The target is pyridoxal phosphate homeostasis protein from the FCB group, or possibly one domain of it.

Target sequence: MSLSGNLIEIREKIIRAQRRGGFSHPVLITAATKTHPPQVIEQAYASGLRCIGENKVQEAEEKFSLLPSLPGLEKRMIGHLQSNKINKAISLFDSIDSINSLSLADKLNVRANNCGKTVSVLLEINTSGEETKSGFNSQNDEEILACFELSNIKIKGLMTVGPFVKDKKETRKAFSLLRELKEGANSQIPSGYPKMKELSMGMSGDFEIAMEEGGTMVRLGTALFGPRREYMKQKKQ

Starting nanobody, numbered sequentially rather than by an antibody scheme: EVQLVESGGGLVQAGESLRLSCAASGSVRYIITSGWYRQPPGKQREGVAAITISDDATYAESVKGRFAISKANAKNTVYLQMNSLRPEDTAVYYCKVRHKFEDYWGQGTQVTVSS

In silico complex, binder last:
């Protein structure tokens, strides 16, 4: 099925899933373009998509340098951000959606301040219950709230990958937890600070559950483009 | 509730060193910034040095290269190492921390540098 056909199906599924959950807000589809060549970004743009996500700063830098002007294309960093790549990420992306600790948030804030910029972010939350997984602790919002004191980052919302295990009940629990955490943290932010609006949750295998739970952004790769495995390996030859 | 206890002030001669300490107690999990301010005799309070949770340090131009701010997270303590002291460094030195959207100040410690 074509990219345009896949997108139509996905949008219909989103609308139906939101209705099942009692939601009607707009949903941003982020095209996960990791491991795809720049031509795939151009195809996504031609199909009407206006938001892409990349996992690696160096891959994004290379691919973006090869793109024509694509007005209105929003570029998001959705993968693990290494501290030594922060300055480059600021220059390449409109938002960094993978801020997974107060220390990383502070480092970004310092670098953004040095550049005279305010950088949009999402805070990545560990919704798995496992202490060794990446992300802010989902059971204590103190560090999340501390991030709002950083004047050169703008915290637009929360992000989670969800559980590794493909259990629908555990997946729903993780996404519900993210929504509840956003609402709880928002209730404690002092007057005059902007409240979080975004919930980035749901990927190709679980975005319908995320929509039922109030997600505002989804990160779709396989659902849009199909399997990526063979194409990227051939590019290296 | 955060309480700050400053120590290490005193009288010294120009060219000597002092180390100020500021111990924070109470319910302290995250401090976005910690810093030192000073109020010279008859003048307004001015910033001296600040350090962030990720250890990024900034300094007033008048103290760069002579003063060093640091912290010991396990002790909730912020330090100011003051080297090559000058008479114009004479002031009451205050510790400040930012916690849960509020600023907390120490009582101040006197530093006097004689020529």
């Amino acid at each position: 099925m074509s990219l345009s056909g896949n997108l139509i199906e996905i949008r219909e599924k989103i609308i139906r899933a939101q209705r099942r959950g009692g939601f009607s807000h707009p949903v941003l589809i982020t095209a996960a373009t990791k491991t795809h060549p720049p031509q795939v970004i151009e195809q996504a743009y031609a199909s009407g998509l206006r938001c892409i996500g990349e996992n690696k700063v160096q891959e994004a830098e290379e691919k973006f340098s090869l793109l024509p002007s694509l007005p209105g294309l929003e570029k998001r960093m959705i993968g693990h951000l290494q501290s030594n790549k922060i300055n480059k990420a600021i220059s390449l992306f409109d938002s960094i959606d993978s801020i997974n600790s107060l220390s990383l948030a502070d480092k970004l804030n310092v670098r953004a301040n040095n550049c005279g910029k305010t950088v949009s972010v999402l805070l990545e939350i560990n919704t798995s219950g496992e202490e060794t997984k990446s992300g802010f602790n989902s059971q204590n919002d103190e560090e999340i709230l501390a991030c709002f004191e950083l004047s050169n980052i703008k915290i637009k919302g929360l992000m989670t990958v969800g559980p590794f295990v493909k259990d629908k009940k555990e997946t729903r629990k993780a996404f519900s937890l993210l929504r509840e955490l956003k609402e709880g943290a928002n209730s404690q932010i002092p007057s005059g600070y902007p409240k979080m609006k975004e919930l980035s949750m749901g990927m190709s295998g679980d975005f319908e559950i995320a929509m039922e739970e109030g997600g505002t952004m989804v990160r779709l790769g396989t659902a849009l483009f199909g399997p990526r495995r063979e194409y990227m390996k051939q590019k290296k030859q | 509730e955060v309480q700050l206890v400053e120590s290490g002030g005193g009288l010294v001669q120009a060219g000597e060193s002092l180390r100020l300490s500021c111990a924070a107690s109470g319910s302290v999990r995250y401090i976005i910034t910690s810093g030192w301010y000073r109020q010279p005799p008859g003048k307004q309070r001015e910033g001296v040095a600040a350090i962030t949770i990720s250890d990024d340090a900034t300094y007033a131009e008048s103290v760069k290269g002579r003063f060093a701010i640091s912290k010991a997270n396990a002790k909730n303590t912020v330090y100011l190492q003051m080297n090559s002291l000058r008479p114009e460094d004479t002031a009451v030195y205050y510790c400040k921390v930012r916690h849960k959207f509020e600023d907390y100040w120490g009582q101040g410690t006197q530093v006097t540098v004689s020529s």

All structures and binding outcomes here come from computer prediction, not from measurement in an assay.

## Trial 1: Position 54

In the binder's CDR2, S54 hydrogen bonds to target D106 through both backbone and side chain, and rests against D106 and K107. What does S54→T do?

The variant is predicted to bind far worse, with no reliable placement on the target, so the starting design remains the template. Threonine keeps the hydroxyl, but its extra methyl group may be hard to accommodate in this setting.

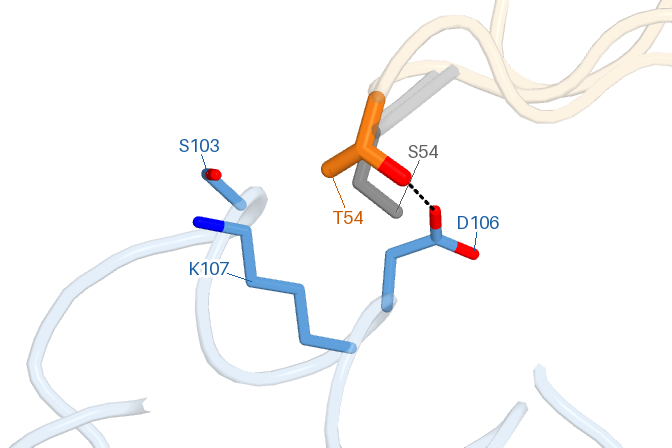
S54→T beside target S103, D106 and K107, with the old side chain gray, the new one orange and target residues blue. Dashes in these pictures mark polar contacts in a single prediction; the description keeps to bonds found in a majority of the models.

## Trial 2: Positions 32, 56, 99 and 101

Binder I32 lies against target L102, A146 and E149, D56 meets V110, and H99 grazes E149. F101 contacts F148, E149, P190 and Y193, and its backbone hydrogen bonds to E149. How does I32→H + D56→Y + H99→G + F101→Y fare?

It comes out far behind in the prediction, and the template stays. The complex is too uncertain to read contacts from, and no single edit can be blamed.

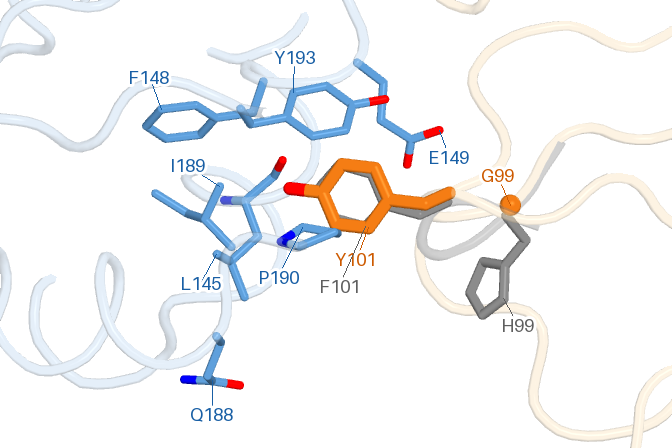
F101→Y and H99→G, overlaid on the template's pose, near target L145, F148, E149, P190 and Y193.

## Trial 3: Position 101

The ring of binder F101, in CDR3, sits between target F148 and E149 on a helix and P190 and Y193 on a loop. What happens with F101→Y alone?

This is a much poorer predicted binder and is dropped. Y101 still touches E149, P190 and Y193, but loses F148 and the backbone bond to E149. Binder R98 also loses its salt bridge to E149. In this template, the added hydroxyl may displace the loop.

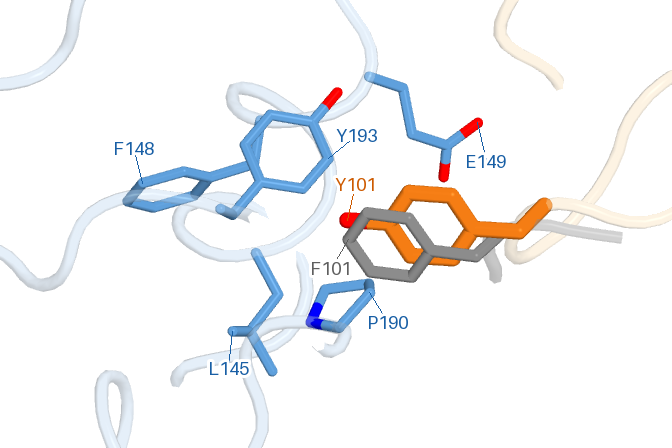
F101→Y among target L145, F148, E149, P190 and Y193.

## Trial 4: Position 98

Binder R98, in CDR3, forms a salt bridge with target E149. What is the effect of R98→K?

Predicted binding is about the same, and the template is kept. K98 only brushes E149, while binder Y30 gains a hydrogen bond to it. Either that bond compensates or the bridge contributes little.

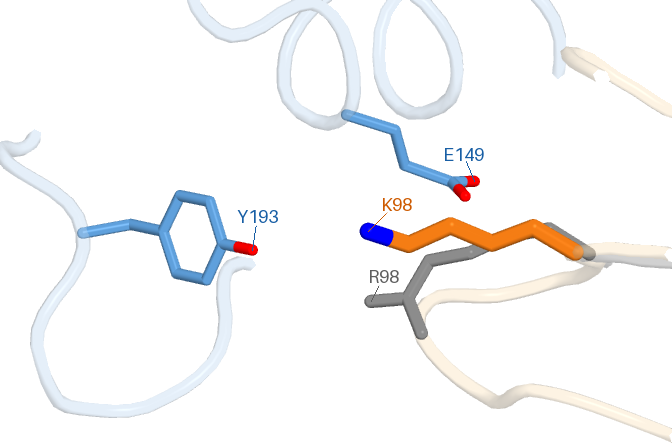
R98→K near target E149 and Y193.

## Trial 5: Position 54

Binder S54 offers its hydroxyl and backbone to target D106. How does S54→V compare?

The variant falls far behind in the prediction, has no dependable pose and is set aside. Valine cannot make the side-chain hydrogen bond. Since threonine also fared badly, branching close to the backbone may be a further difficulty in this template.

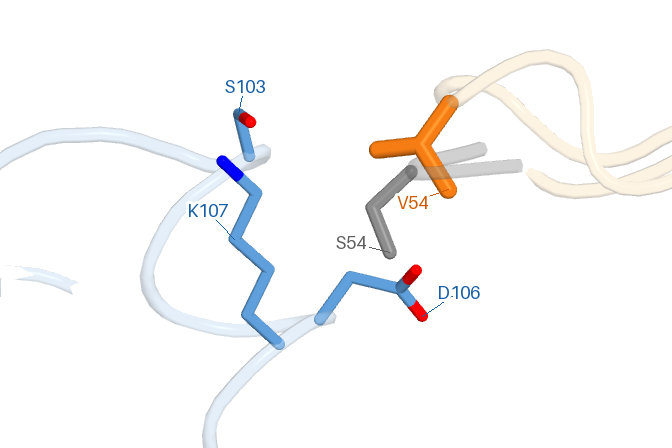
S54→V beside target S103, D106 and K107.

## Trial 6: Position 101

Binder F101 nestles against target F148, E149, P190 and Y193. What follows from F101→I?

The design is predicted to bind much worse, without settling convincingly on the target, and the template stands. Isoleucine is hydrophobic too, so the site probably needs the reach and flat shape of a ring.

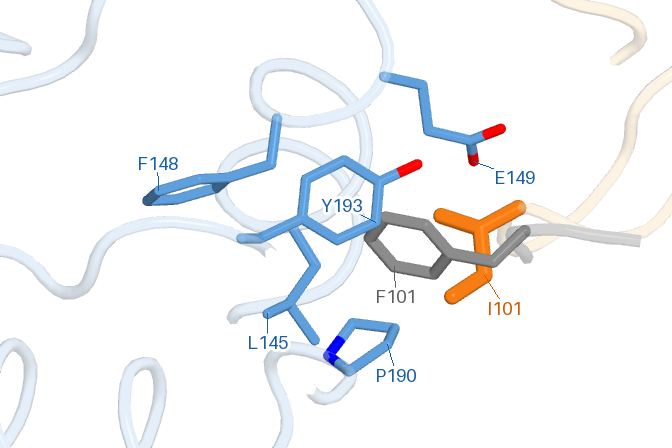
F101→I, overlaid on the template's pose, among target L145, F148, E149, P190 and Y193.

## Trial 7: Position 98

Binder R98 pairs its positive charge with target E149. What does R98→Y do?

It comes out about level in the prediction and is not adopted. Y98 makes only glancing contact with E149. Binder Y30 trades target A146 for L102 and E143, and S54 picks up S103. With lysine and tyrosine both tolerated, the salt bridge appears dispensable.

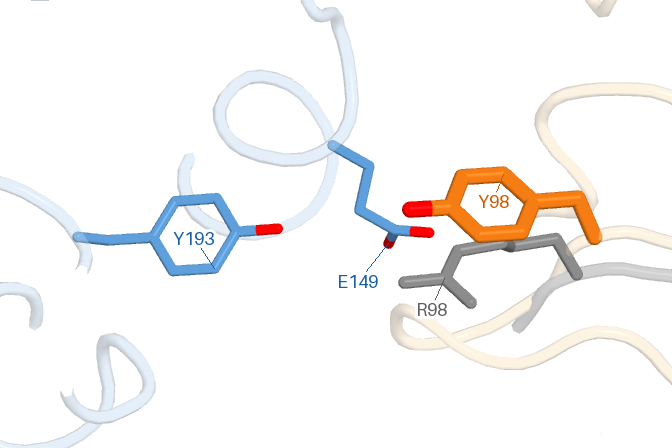
R98→Y near target E149 and Y193.

## Trial 8: Position 29

Binder R29, in CDR1, lightly touches target N140 and E142. How does R29→K fare?

Predicted binding is essentially unchanged, so R29 stays. Lysine skims the same residues and keeps the positive charge, which probably makes the two interchangeable here.

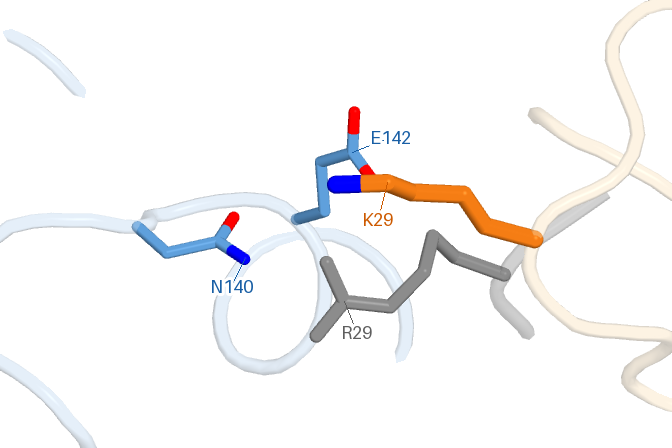
R29→K near target N140 and E142.

## Trial 9: Positions 30, 52, 53 and 100

Binder Y30 rests on target E142 and A146, T52 hydrogen bonds to D106, I53 lies against L102 and D106, and K100 grazes E142 and E149. What comes of Y30→V + T52→R + I53→R + K100→H?

The result is a far poorer predicted binder with no trustworthy pose, and it is discarded. Adjacent arginines might crowd the helix around D106 despite their complementary charge, but their effect cannot be separated from the other edits.

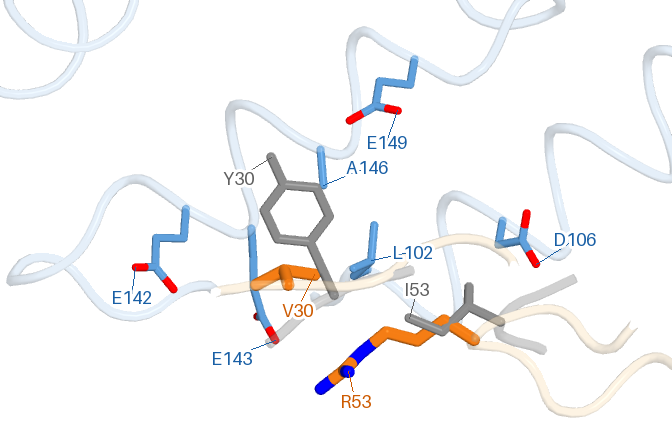
Y30→V and I53→R near target L102, D106, E142, E143, A146 and E149.

## Trial 10: Position 56

Binder D56, in CDR2, sits against target V110. What is the effect of D56→Y alone?

The variant is predicted to bind better and becomes the template. Y56 contacts the same valine, and an aromatic ring likely covers that nonpolar side chain better than a charged carboxylate does. This edit was also in trial 2, where the group's outcome concealed its value.

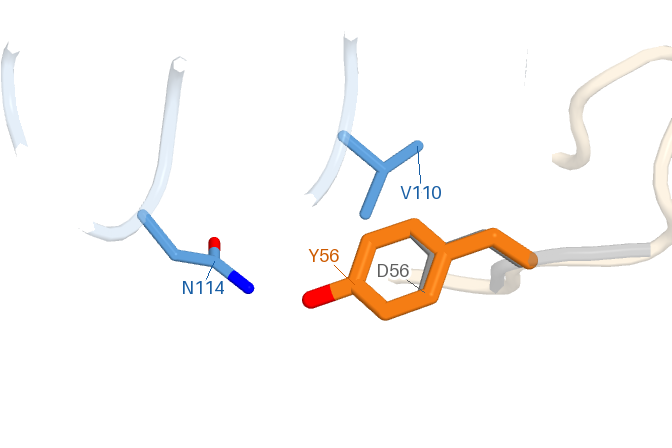
D56→Y beside target V110 and N114.

## Trial 11: Position 28

Binder V28, in CDR1, has no persistent contact with the target. What happens with V28→T?

It comes out ahead in the prediction, and T28 joins Y56 in the template. T28 makes no lasting contact either, although binder K100 now leans on target E142 and R29 ceases to. The contacts do not clearly explain the gain, which may reflect a shift in the loops.

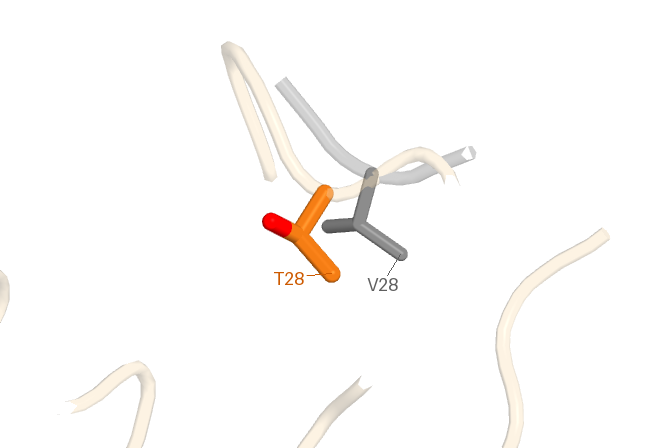
V28→T, with no target residue close enough to be drawn.

## Trial 12: Positions 30, 54, 99 and 102

Binder Y30 now touches target L102, E142 and E143, while S54 bonds to D106 and contacts K107. Binder H99 brushes E142 and E149, and binder E102 has no regular target contact. How does Y30→L + S54→T + H99→R + E102→K compare?

This is a better predicted binder, and all four edits enter the template. L30 keeps E142 and E143, and T54 preserves the bonds to D106 while adding S103. R99 only grazes E149, and K102 makes no lasting contact. Elsewhere, binder Y56 gains a hydrogen bond to target N114, and F101 reaches L145.

The added positive charge may suit the target's acidic E142, E143 and E149, though no edit can be credited alone. Given trial 1, tolerance for T54 evidently depends on the rest of the binder.

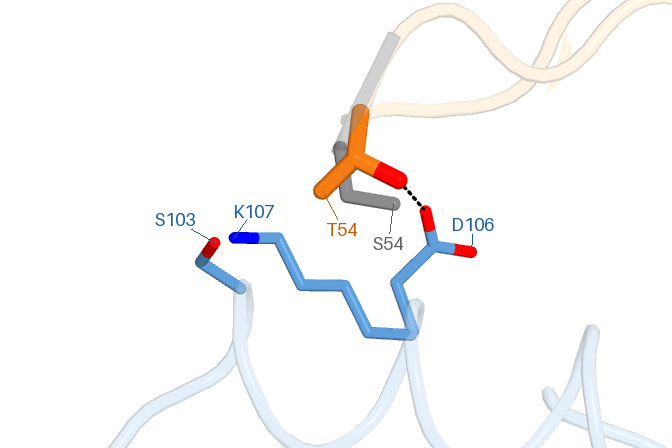
S54→T beside target S103, D106 and K107.

## Trial 13: Position 52

Binder T52, in CDR2, hydrogen bonds to target D106. What does T52→N do?

The variant is predicted to bind worse, so T52 stays. N52 also bonds to D106, and the contacts alone do not account for the loss. Threonine's compact shape may simply fit better.

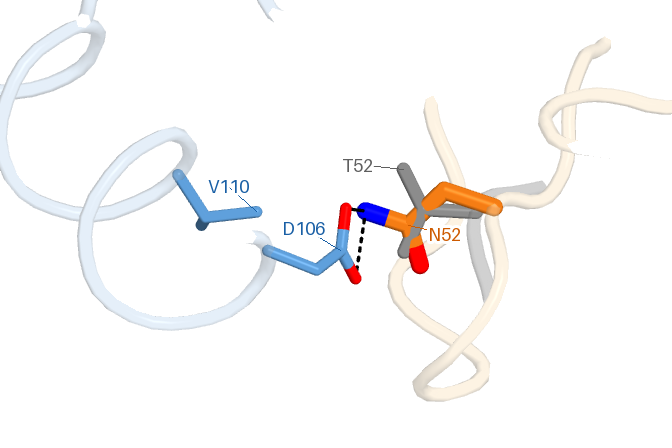
T52→N near target D106 and V110.

## Trial 14: Position 52

Binder T52 reaches target D106 with a hydroxyl on a short side chain. How does T52→Y fare?

It lands far behind in the prediction and is not kept. Y52 loses the hydrogen bond and merely skims D106 and N109, while binder T54 loses touch with S103. The ring probably carries its hydroxyl too far out and nudges CDR2 aside.

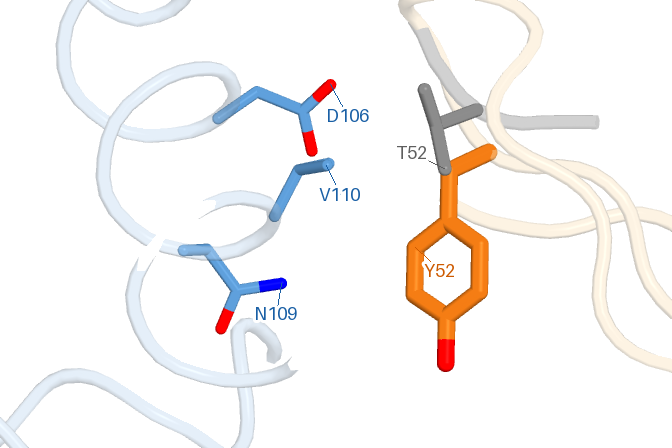
T52→Y near target D106, N109 and V110.

## Trial 15: Position 101

Binder F101 now contacts target L145, F148, E149, P190 and Y193, with a backbone bond to E149. What is the effect of F101→Y on this template?

The two designs are predicted to bind about equally, and F101 is retained. Y101 gives up packing against L145 and F148 but hydrogen bonds to the L145 backbone. Unlike in trial 3, the backbone bond to E149 survives. Together these bonds may offset the lost packing.

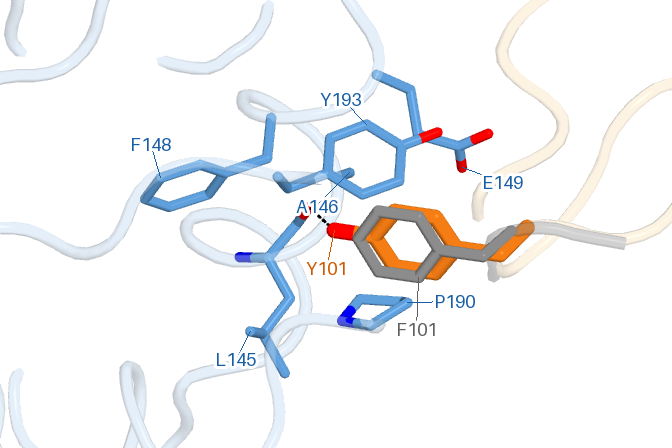
F101→Y among target L145, A146, F148, E149, P190 and Y193.

## Trial 16: Positions 54, 56, 99 and 101

Binder T54 bonds to target D106, Y56 engages V110 and N114, R99 grazes E149, and F101 fills the site by F148 and Y193. What comes of T54→G + Y56→N + R99→E + F101→L?

Predicted binding is far worse, no credible pose emerges, and the template holds. The edits remove a hydroxyl and two rings and put a negative charge near E149. Any of these could contribute.

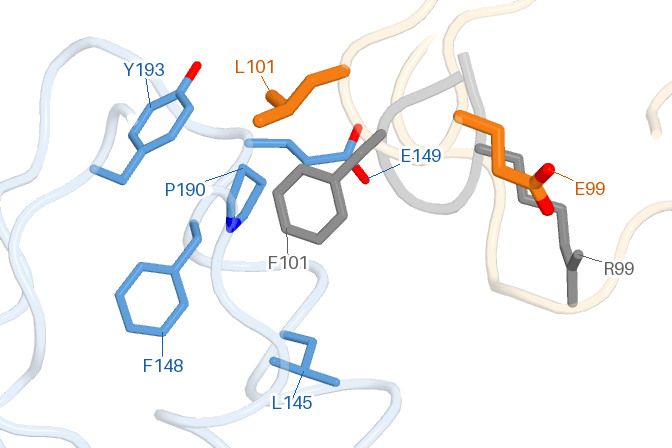
F101→L and R99→E near target L145, F148, E149, P190 and Y193.

## Trial 17: Position 56

Binder Y56 covers target V110 and hydrogen bonds to N114. What happens with Y56→D?

The variant is a much poorer predicted binder, so Y56 stays. D56 still touches V110 but loses the bond to N114. Together with trial 10, this suggests that both the ring and its hydroxyl are useful.

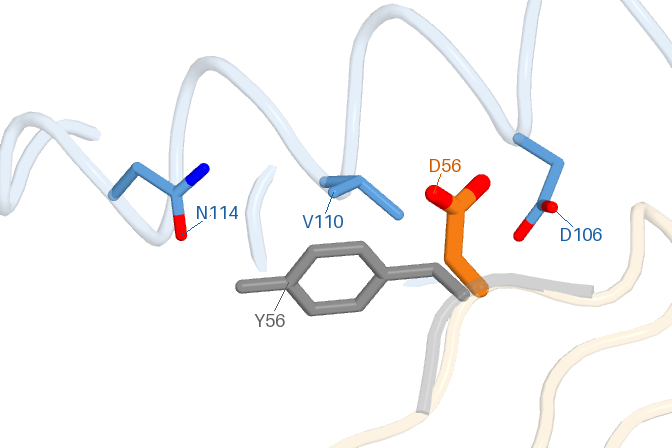
Y56→D near target D106, V110 and N114.

## What the predictions favor

The best design overall is the template from trial 12, carrying V28→T + Y30→L + S54→T + D56→Y + H99→R + E102→K. It is predicted to bind far better than the starting nanobody, with a confidently modelled interface.

Final sequence: EVQLVESGGGLVQAGESLRLSCAASGSTRLIITSGWYRQPPGKQREGVAAITITDYATYAESVKGRFAISKANAKNTVYLQMNSLRPEDTAVYYCKVRRKFKDYWGQGTQVTVSS

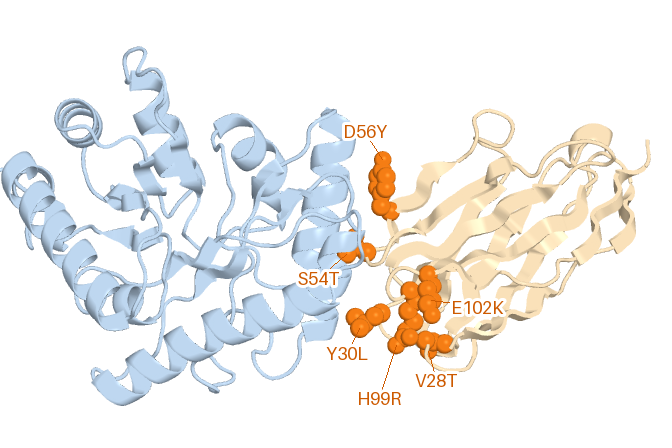
The whole final complex, with the target pale blue, the binder pale orange and side chains that differ from the start as orange spheres.

Along the target helix bearing D106, the predictions favor a compact hydroxyl side chain at binder 52 and tyrosine at 56, facing V110 and N114. Position 54 also bonds to D106, using serine or, in a suitable background, threonine. Binder I53 contacts target L102 and D106, and I32 contacts A146 and E149, though neither was edited alone.

At the site formed by target L145, F148, E149, P190 and Y193, the predictions favor an aromatic ring at binder 101. Phenylalanine is the safer choice, since tyrosine matches it only in the later template.

Positive charge appears to suit the nearby acidic surface. In the final model, binder R29 forms salt bridges with target E142 and E143, K100 with E142, and R98 with E149, although position 98 tolerated substitution. Threonine is favored at binder 28 without steady target contact.

The predictions argue against asparagine or tyrosine at binder 52, valine at 54, aspartate at 56 and isoleucine at 101, each in the templates where it was tried.